# Comparing nanobody variants against FliG

The target is the flagellar motor switch protein FliG from Sporomusaceae.

Target sequence: MTPLEKVAIFLVSIGLETGQRIIALMDTSEINAVVPQIRSLTEISPEMQGIVWDEFKELGYEAQMNPVETLTVIRFLFNGSRIRYPY

Starting nanobody, numbered sequentially along the chain: ELQLVESGGGLVQAGGSLTVSCAASGFTISDFLMGWSRQAPGKERELVAMILRSGTPQYADTVEGRFTISRDNAKNTLYLQMNSLKPEDTAMYYCVAQDVNPPRAAYPENFYWGQGTQVTVSG

Structure prediction before any mutation:
Amino acid sequence: MTPLEKVAIFLVSIGLETGQRIIALMDTSEINAVVPQIRSLTEISPEMQGIVWDEFKELGYEAQMNPVETLTVIRFLFNGSRIRYPY
Amino acid sequence: ELQLVESGGGLVQAGGSLTVSCAASGFTISDFLMGWSRQAPGKERELVAMILRSGTPQYADTVEGRFTISRDNAKNTLYLQMNSLKPEDTAMYYCVAQDVNPPRAAYPENFYWGQGTQVTVSG
């Protein structure tokens, strides 16, 4: 799975309303990458969800995490070895 | 007024160690995402380390295993312990704070930066 596919699966897995709050915090380039990737998801197996969930927990994700903090965790996965401040 | 004041920078030999500190005022550091960025001359700023509100640290690959981020909530102070320093670690080191509940008008400018402390690694 690509990092972008993992982000898409994660955002669907945490629920549509929560995922939308996080997407609303993204910049335009991130939205243009992430939203189409979410729309391209056809089927998410329990195995795929488990792999993605475990990876996000390893990065420090916790249930009910603040959307700003969650986006920071997503950006760690998205950038691999470095975090950039796109602002 | 939110303020971040870095200190502890200096000149150190390659392979040496150094701790930089960031004294925060005007907010409680455990309520913010706290981190360290660095900038070498002619290069883009690079996020070096971050600590989530839970206390979970994250590191850039270039420093993982050598640097340790920590915070002292009683002193409202952020630390970066740097071990096994290399000449390529030479940079201005900035404390950075991200407000997780910014006023809408401040977004996306919800980051606060200190003035920086210079770390120079010779060798």

None of these binders has been made or assayed, so all structures and outcomes are predictions.

## 1. T56V/Q58Y/Y107N

With the starting nanobody as the reference, what does T56V/Q58Y/Y107N do?

Prediction: The candidate ranks about level, so the reference stays. In the binder's CDR2 loop, Y58 keeps glutamine's hydrogen bond to the backbone of target L59 and its packing against L59 and F76, and also reaches target T72. Binder V56 settles against target G60. The pose shifts, bringing binder V100 onto target E69 and taking binder L52 off target V73, while N107 in CDR3 loses tyrosine's contact with target L25. Gains and losses may cancel.

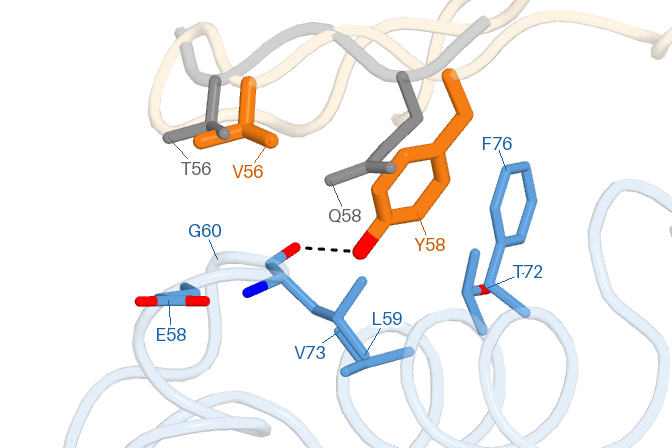
Q58Y and T56V near target L59, G60, T72 and F76, with old side chains gray, new ones orange and target residues blue. Each close-up shows one of several predicted models, with close polar atoms joined by dashes; the text follows the consensus of the predictions, so the two can differ.

## 2. Q58M/V100P/Y107N

How does Q58M/V100P/Y107N compare?

Prediction: It scores below the reference, and its placement on FliG is uncertain. In the reference, binder V100 rests against target V68 and hydrogen-bonds through its backbone to target N66. Proline restricts the backbone and lacks an amide hydrogen, so it could disturb that arrangement. Methionine also cannot reproduce the side-chain hydrogen bonding of binder Q58.

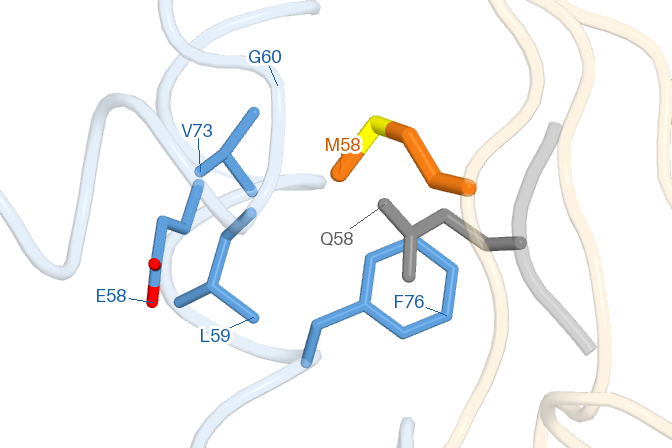
Q58M beside target L59, V73 and F76.

## 3. R53K/S54T/Y107H

What follows from R53K/S54T/Y107H?

Prediction: Predicted binding is weaker, with no reliable pose. Binder R53 normally engages target E69 through a salt bridge, packing and a backbone hydrogen bond. Lysine keeps the charge but lacks arginine's broad, flat tip, which may suit that carboxylate better. The other edits could contribute too.

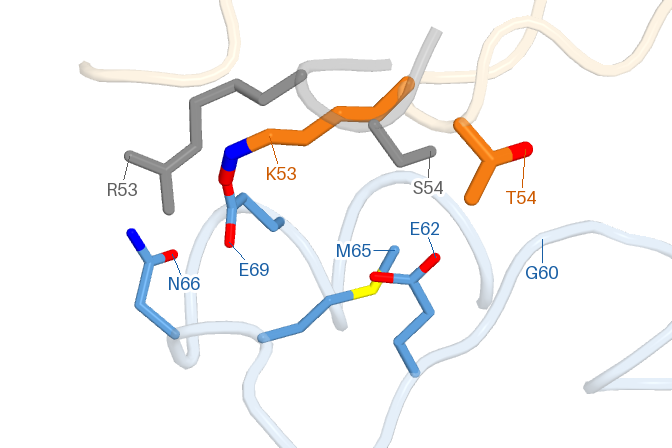
R53K and S54T near target E62, N66 and E69.

## 4. L33N/R53H/V96Q

Where does L33N/R53H/V96Q rank?

Prediction: It ranks lower and cannot be placed with confidence. L33, in the binder's CDR1, lies against target E69 and T72 in the reference. Polar asparagine there, together with a shorter, mostly uncharged histidine at 53, plausibly undermines the fit around target E69. Binder V96 has no lasting target contact to lose.

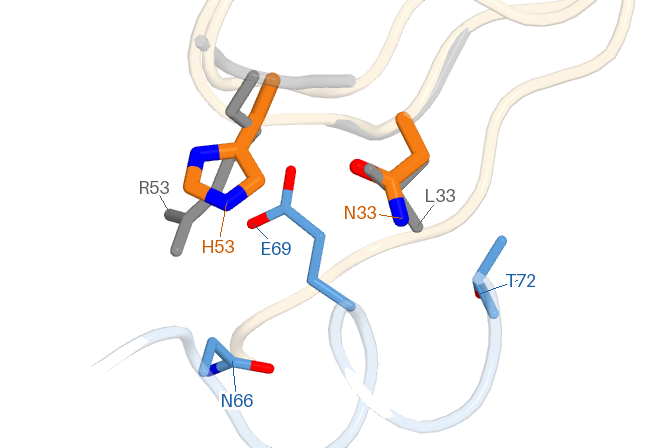
R53H and L33N overlaid on the reference pose, with target N66, E69 and T72.

## 5. R53Y/S54G/F111Y

What should we expect of R53Y/S54G/F111Y?

Prediction: These edits are expected to hurt, and the bound arrangement is unresolved. Tyrosine cannot replace arginine's salt bridge to target E69, and the neighboring glycine may loosen CDR2. Binder F111 only grazes target Y87 in the reference.

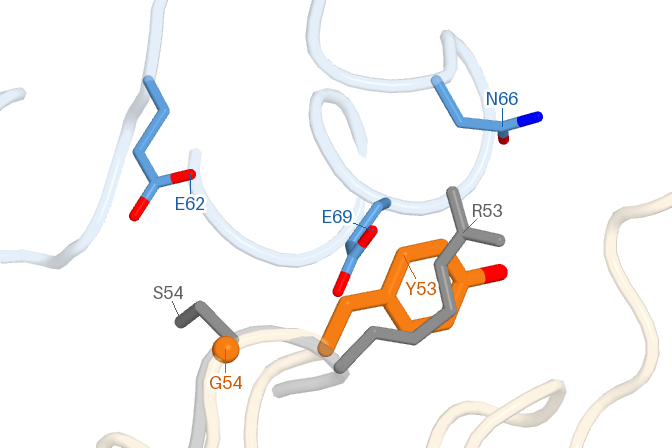
R53Y and S54G on the reference pose, beside target E62, N66 and E69.

## 6. L33D/R53K/D99N

How does the charge rearrangement in L33D/R53K/D99N fare?

Prediction: It is predicted to be deleterious. No dependable pose emerges, but aspartate at binder position 33 would put a negative charge where leucine touches the acidic target E69. Repulsion is a reasonable guess, possibly compounded by the loss of arginine at 53.

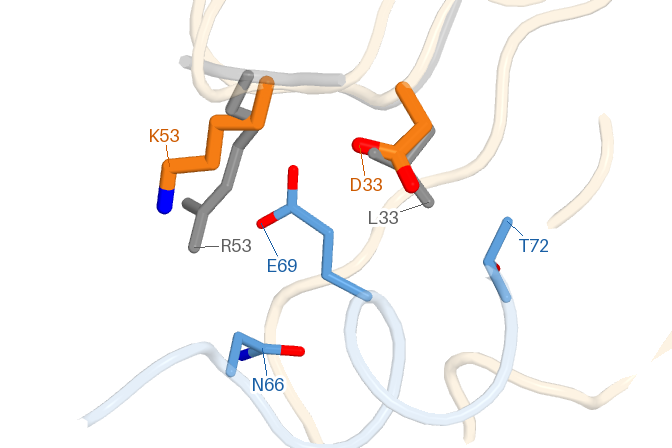
L33D and R53K superimposed on the reference pose near target N66, E69 and T72.

## 7. R53K/P108V/F111M

What happens with R53K/P108V/F111M?

Prediction: The candidate scores below the reference, with its contacts undetermined. Binder P108 ordinarily leans on target Y87, and replacing its rigid ring may reshape CDR3. R53K also recurs, which casts suspicion on lysine without isolating its effect.

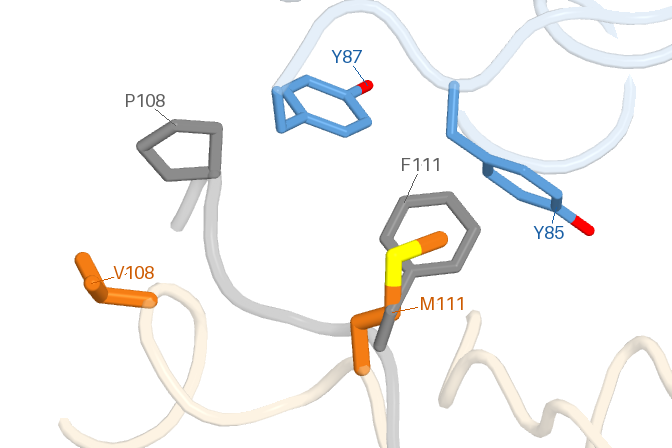
F111M and P108V laid onto the reference pose, with target Y85 and Y87.

## 8. L52H/Q58Y/V100M

Does L52H/Q58Y/V100M change the ranking?

Prediction: It ranks lower, without a trustworthy pose. In the reference, binder L52 contacts target G60 and V73, and binder V100 contacts target V68. Polar histidine and longer methionine may fit these nonpolar spots poorly. Q58Y is a less obvious suspect, since it also appears in the neutral candidate 1.

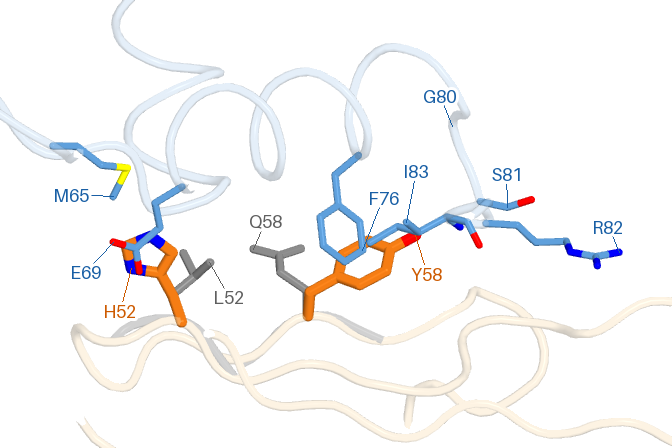
L52H and Q58Y on the reference pose, near target M65, E69, F76 and I83.

## 9. Y59H/P108L/F111W

What is the effect of Y59H/P108L/F111W?

Prediction: Modelled binding is weaker, and the pose is uncertain. Binder Y59 makes no steady contact with FliG, so any effect there is probably indirect. Removing proline while enlarging residue 111 might disturb CDR3 near target Y87, but the contacts do not settle the cause.

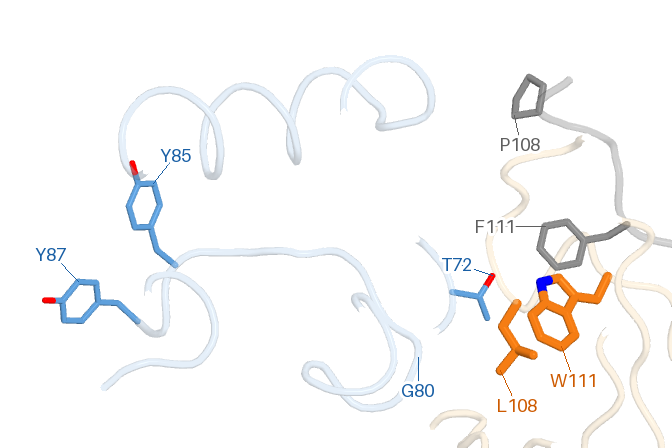
F111W and P108L with target T72, G80, Y85 and Y87.

## 10. Q58F/Y107N/F111W

How does redistributing aromatic rings through Q58F/Y107N/F111W turn out?

Prediction: The combination is expected to hurt, and it yields no convincing placement. Phenylalanine cannot supply glutamine's hydrogen bond to target L59, and asparagine removes the ring that meets target L25. In this setting, the new rings apparently fail to compensate.

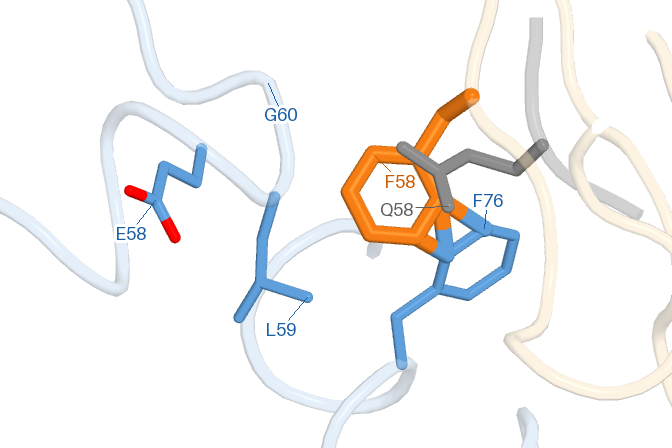
Q58F beside target E58, L59, G60 and F76.

## 11. V96I/P102W/F111I

What about V96I/P102W/F111I, all within CDR3?

Prediction: This candidate scores below the reference and has no well-defined pose. The original residues touch FliG lightly at most, so lost contacts explain little. Exchanging proline for bulky tryptophan near target V68 might alter the loop's shape.

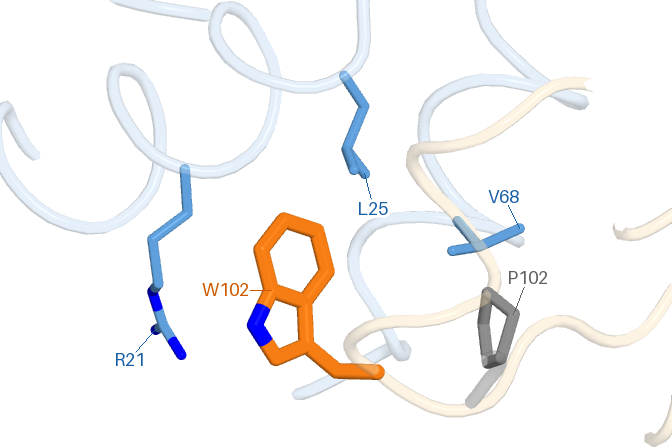
P102W overlaid on the reference pose, with target R21, L25 and V68.

## 12. R53Q/P108V/F111W

Where would you place R53Q/P108V/F111W?

Prediction: It ranks lower, and its geometry remains in doubt. Glutamine can form hydrogen bonds but has no positive charge to pair with target E69. Losing that salt bridge is a plausible cost, alongside the replacement of the binder proline that meets target Y87.

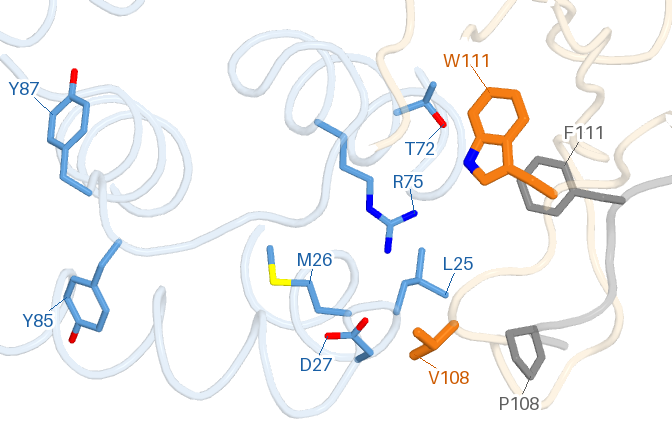
F111W and P108V with target L25, D27, R75 and Y87.

## 13. L33F/S54D/N101T

What does L33F/S54D/N101T bring?

Prediction: The set is predicted to be deleterious, with no secure pose. Phenylalanine may crowd the space by target E69 and T72, while aspartate adds negative charge near target E62 and E69. Threonine may also miss the hydrogen bond that binder N101 makes to target N66.

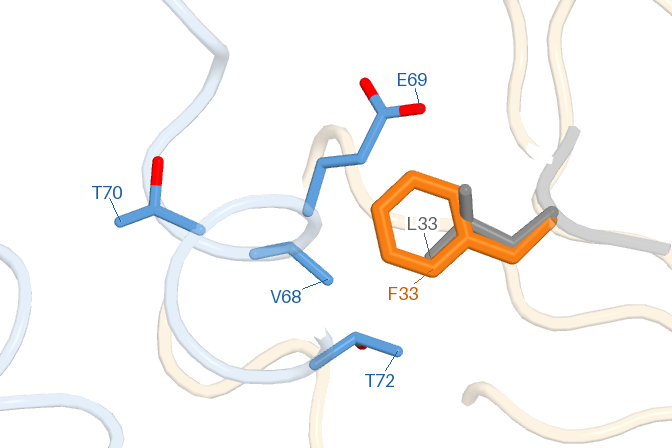
L33F on the reference pose, beside target V68, E69, T70 and T72.

## 14. Q58M/P102D/F111W

How does Q58M/P102D/F111W perform?

Prediction: It scores far above the reference and takes its place, carrying all three edits forward. Binder M58 gives up the hydrogen bond to target L59 and lies against hydrophobic target V73 and F76. Binder W111 packs against target I83, whereas phenylalanine only brushes target Y87. Binder D102, like proline, scarcely touches target V68.

The pose shifts, adding a backbone hydrogen bond from binder A106 to target R75 and setting binder Y107 against target D27. Better nonpolar packing and a repositioned CDR3 may explain the gain. Both Q58M and F111W also occur in lower-ranked candidates, so their value seems to depend on the accompanying edits.

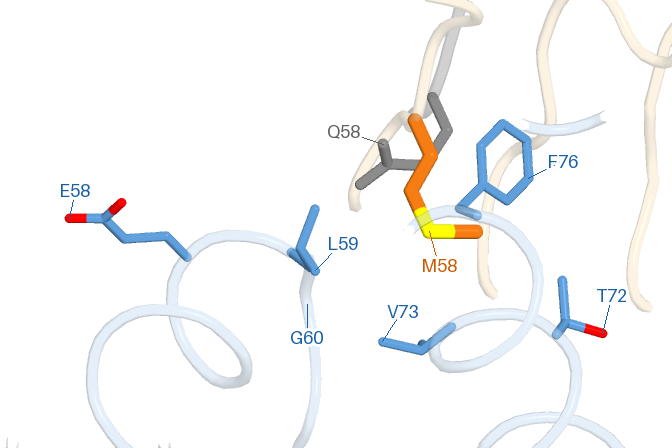
Q58M with target L59, T72, V73 and F76.

## 15. L52M/V100L/Y107K

Against this new reference, what does L52M/V100L/Y107K do?

Prediction: Predicted binding is much weaker. Binder M52 contacts target M65 and E69 in place of G60 and V73, and binder K107 loses tyrosine's packing against target D27 without forming a salt bridge. Other contacts appear: binder L100 keeps the backbone bond to target N66 and reaches target E69, binder S54 hydrogen-bonds to target E62, and binder M58 meets target L59. The lost packing may matter more than these additions.

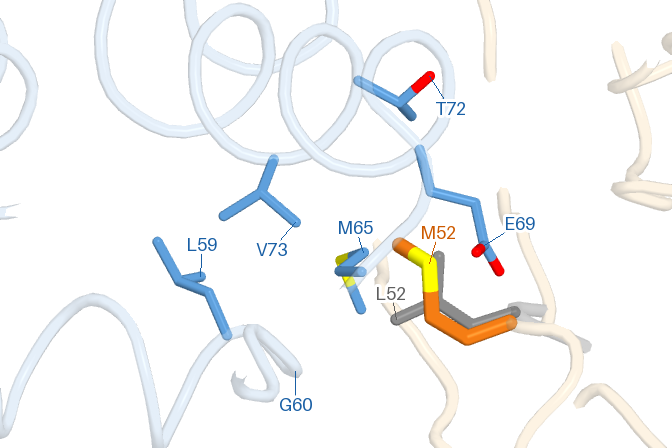
L52M among target G60, M65, E69 and V73.

## 16. R53Y/S54E/N101L

How does R53Y/S54E/N101L measure up?

Prediction: It ranks far lower, and no reliable complex emerges. Binder R53 still forms its salt bridge with target E69 in the reference. Removing that charge and adding glutamate near target E62 probably makes CDR2 a poor match for this acidic patch. Binder N101 now only grazes target N66, leaving less to lose there.

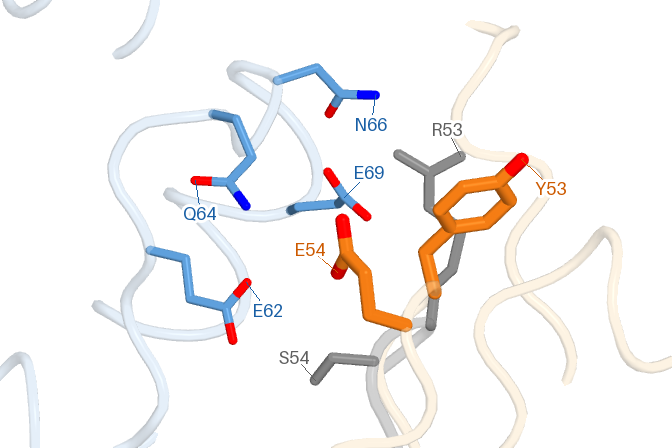
R53Y and S54E near target E62, Q64, N66 and E69.

## 17. T56F/M58F/P108E

What results from T56F/M58F/P108E?

Prediction: The edits are expected to help greatly, and this candidate becomes the reference. Binder F56 spreads across target E58, L59 and G60, where threonine meets just G60. Binder F58 keeps target F76, leaves V73 and reaches N79 and G80. Binder E108 remains peripheral, skimming target R82.

As the pose shifts, binder L52 gains target F76, and framework residue D61 gains packing and a backbone hydrogen bond with target N79, although binder L47 leaves target I83. Broad aromatic coverage plausibly drives the improvement. Yet F58 also appears in the lower-ranked candidate 10, so the credit belongs to the combination.

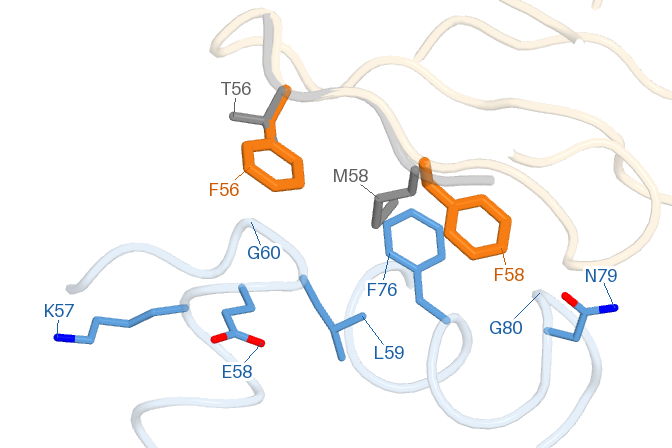
M58F and T56F with target E58, L59, G60, F76, N79 and G80.

## 18. L33Y/R53H/A105I

What do you expect from L33Y/R53H/A105I?

Prediction: It scores far below the reference and cannot be positioned reliably. Tyrosine may be too large for leucine's place against target E69 and T72, and histidine is unlikely to sustain the salt bridge to E69. Binder A105 makes only glancing contact with target V68, so isoleucine's role is unclear.

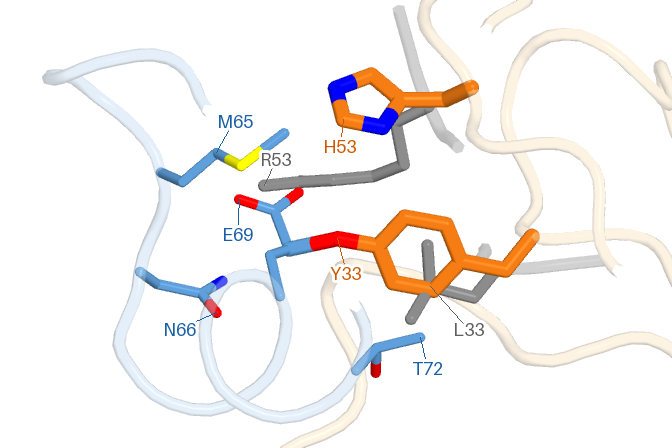
L33Y and R53H beside target M65, N66, E69 and T72.

## What the predictions favor

The best design is candidate 17, which ranks far above the start and has a confidently predicted interface. It differs from the start by T56F/Q58F/P102D/P108E/F111W.

Final sequence: ELQLVESGGGLVQAGGSLTVSCAASGFTISDFLMGWSRQAPGKERELVAMILRSGFPFYADTVEGRFTISRDNAKNTLYLQMNSLKPEDTAMYYCVAQDVNDPRAAYEENWYWGQGTQVTVSG

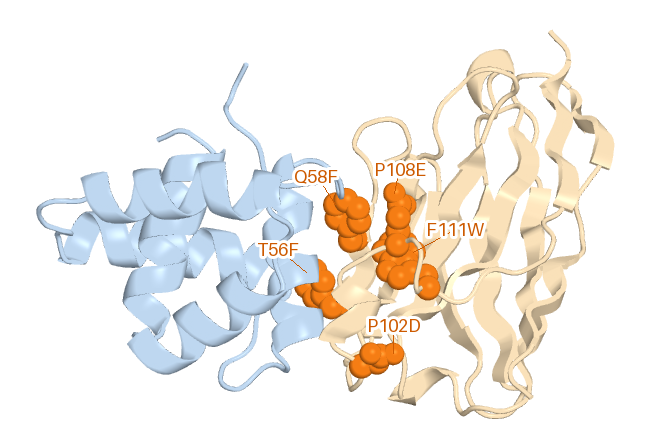
The whole final complex, with the target pale blue, the binder pale orange and side chains that differ from the start as orange spheres.

Around target E69, the predictions favor arginine at binder position 53 for the salt bridge and leucine at 33 for packing that extends to target T72. Every candidate replacing either ranks lower, although none changes them alone.

Along target E58 to G60 and V73 to G80, they favor a nonpolar binder face of M50, L52, F56 and F58, with all but F56 touching target F76. Backbone hydrogen bonds from binder D61, V100 and A106 reach target N79, N66 and R75, respectively, suggesting that backbone placement matters as well. Tyrosine suits binder position 107, where it rests on target D27 and hydrogen-bonds to the backbone of target L25 and M26. Binder D102, E108 and W111 have no firm contacts in the final model, and their individual worth is unknown.

The predictions argue against removing the binder's arginine at 53, putting polar or aromatic residues at 33, adding acidic residues at 54 near target E62, or disturbing binder L52 and V100. They favor keeping the contacts around target E69 while extending nonpolar packing from CDR2, with each edit judged alongside those that accompany it.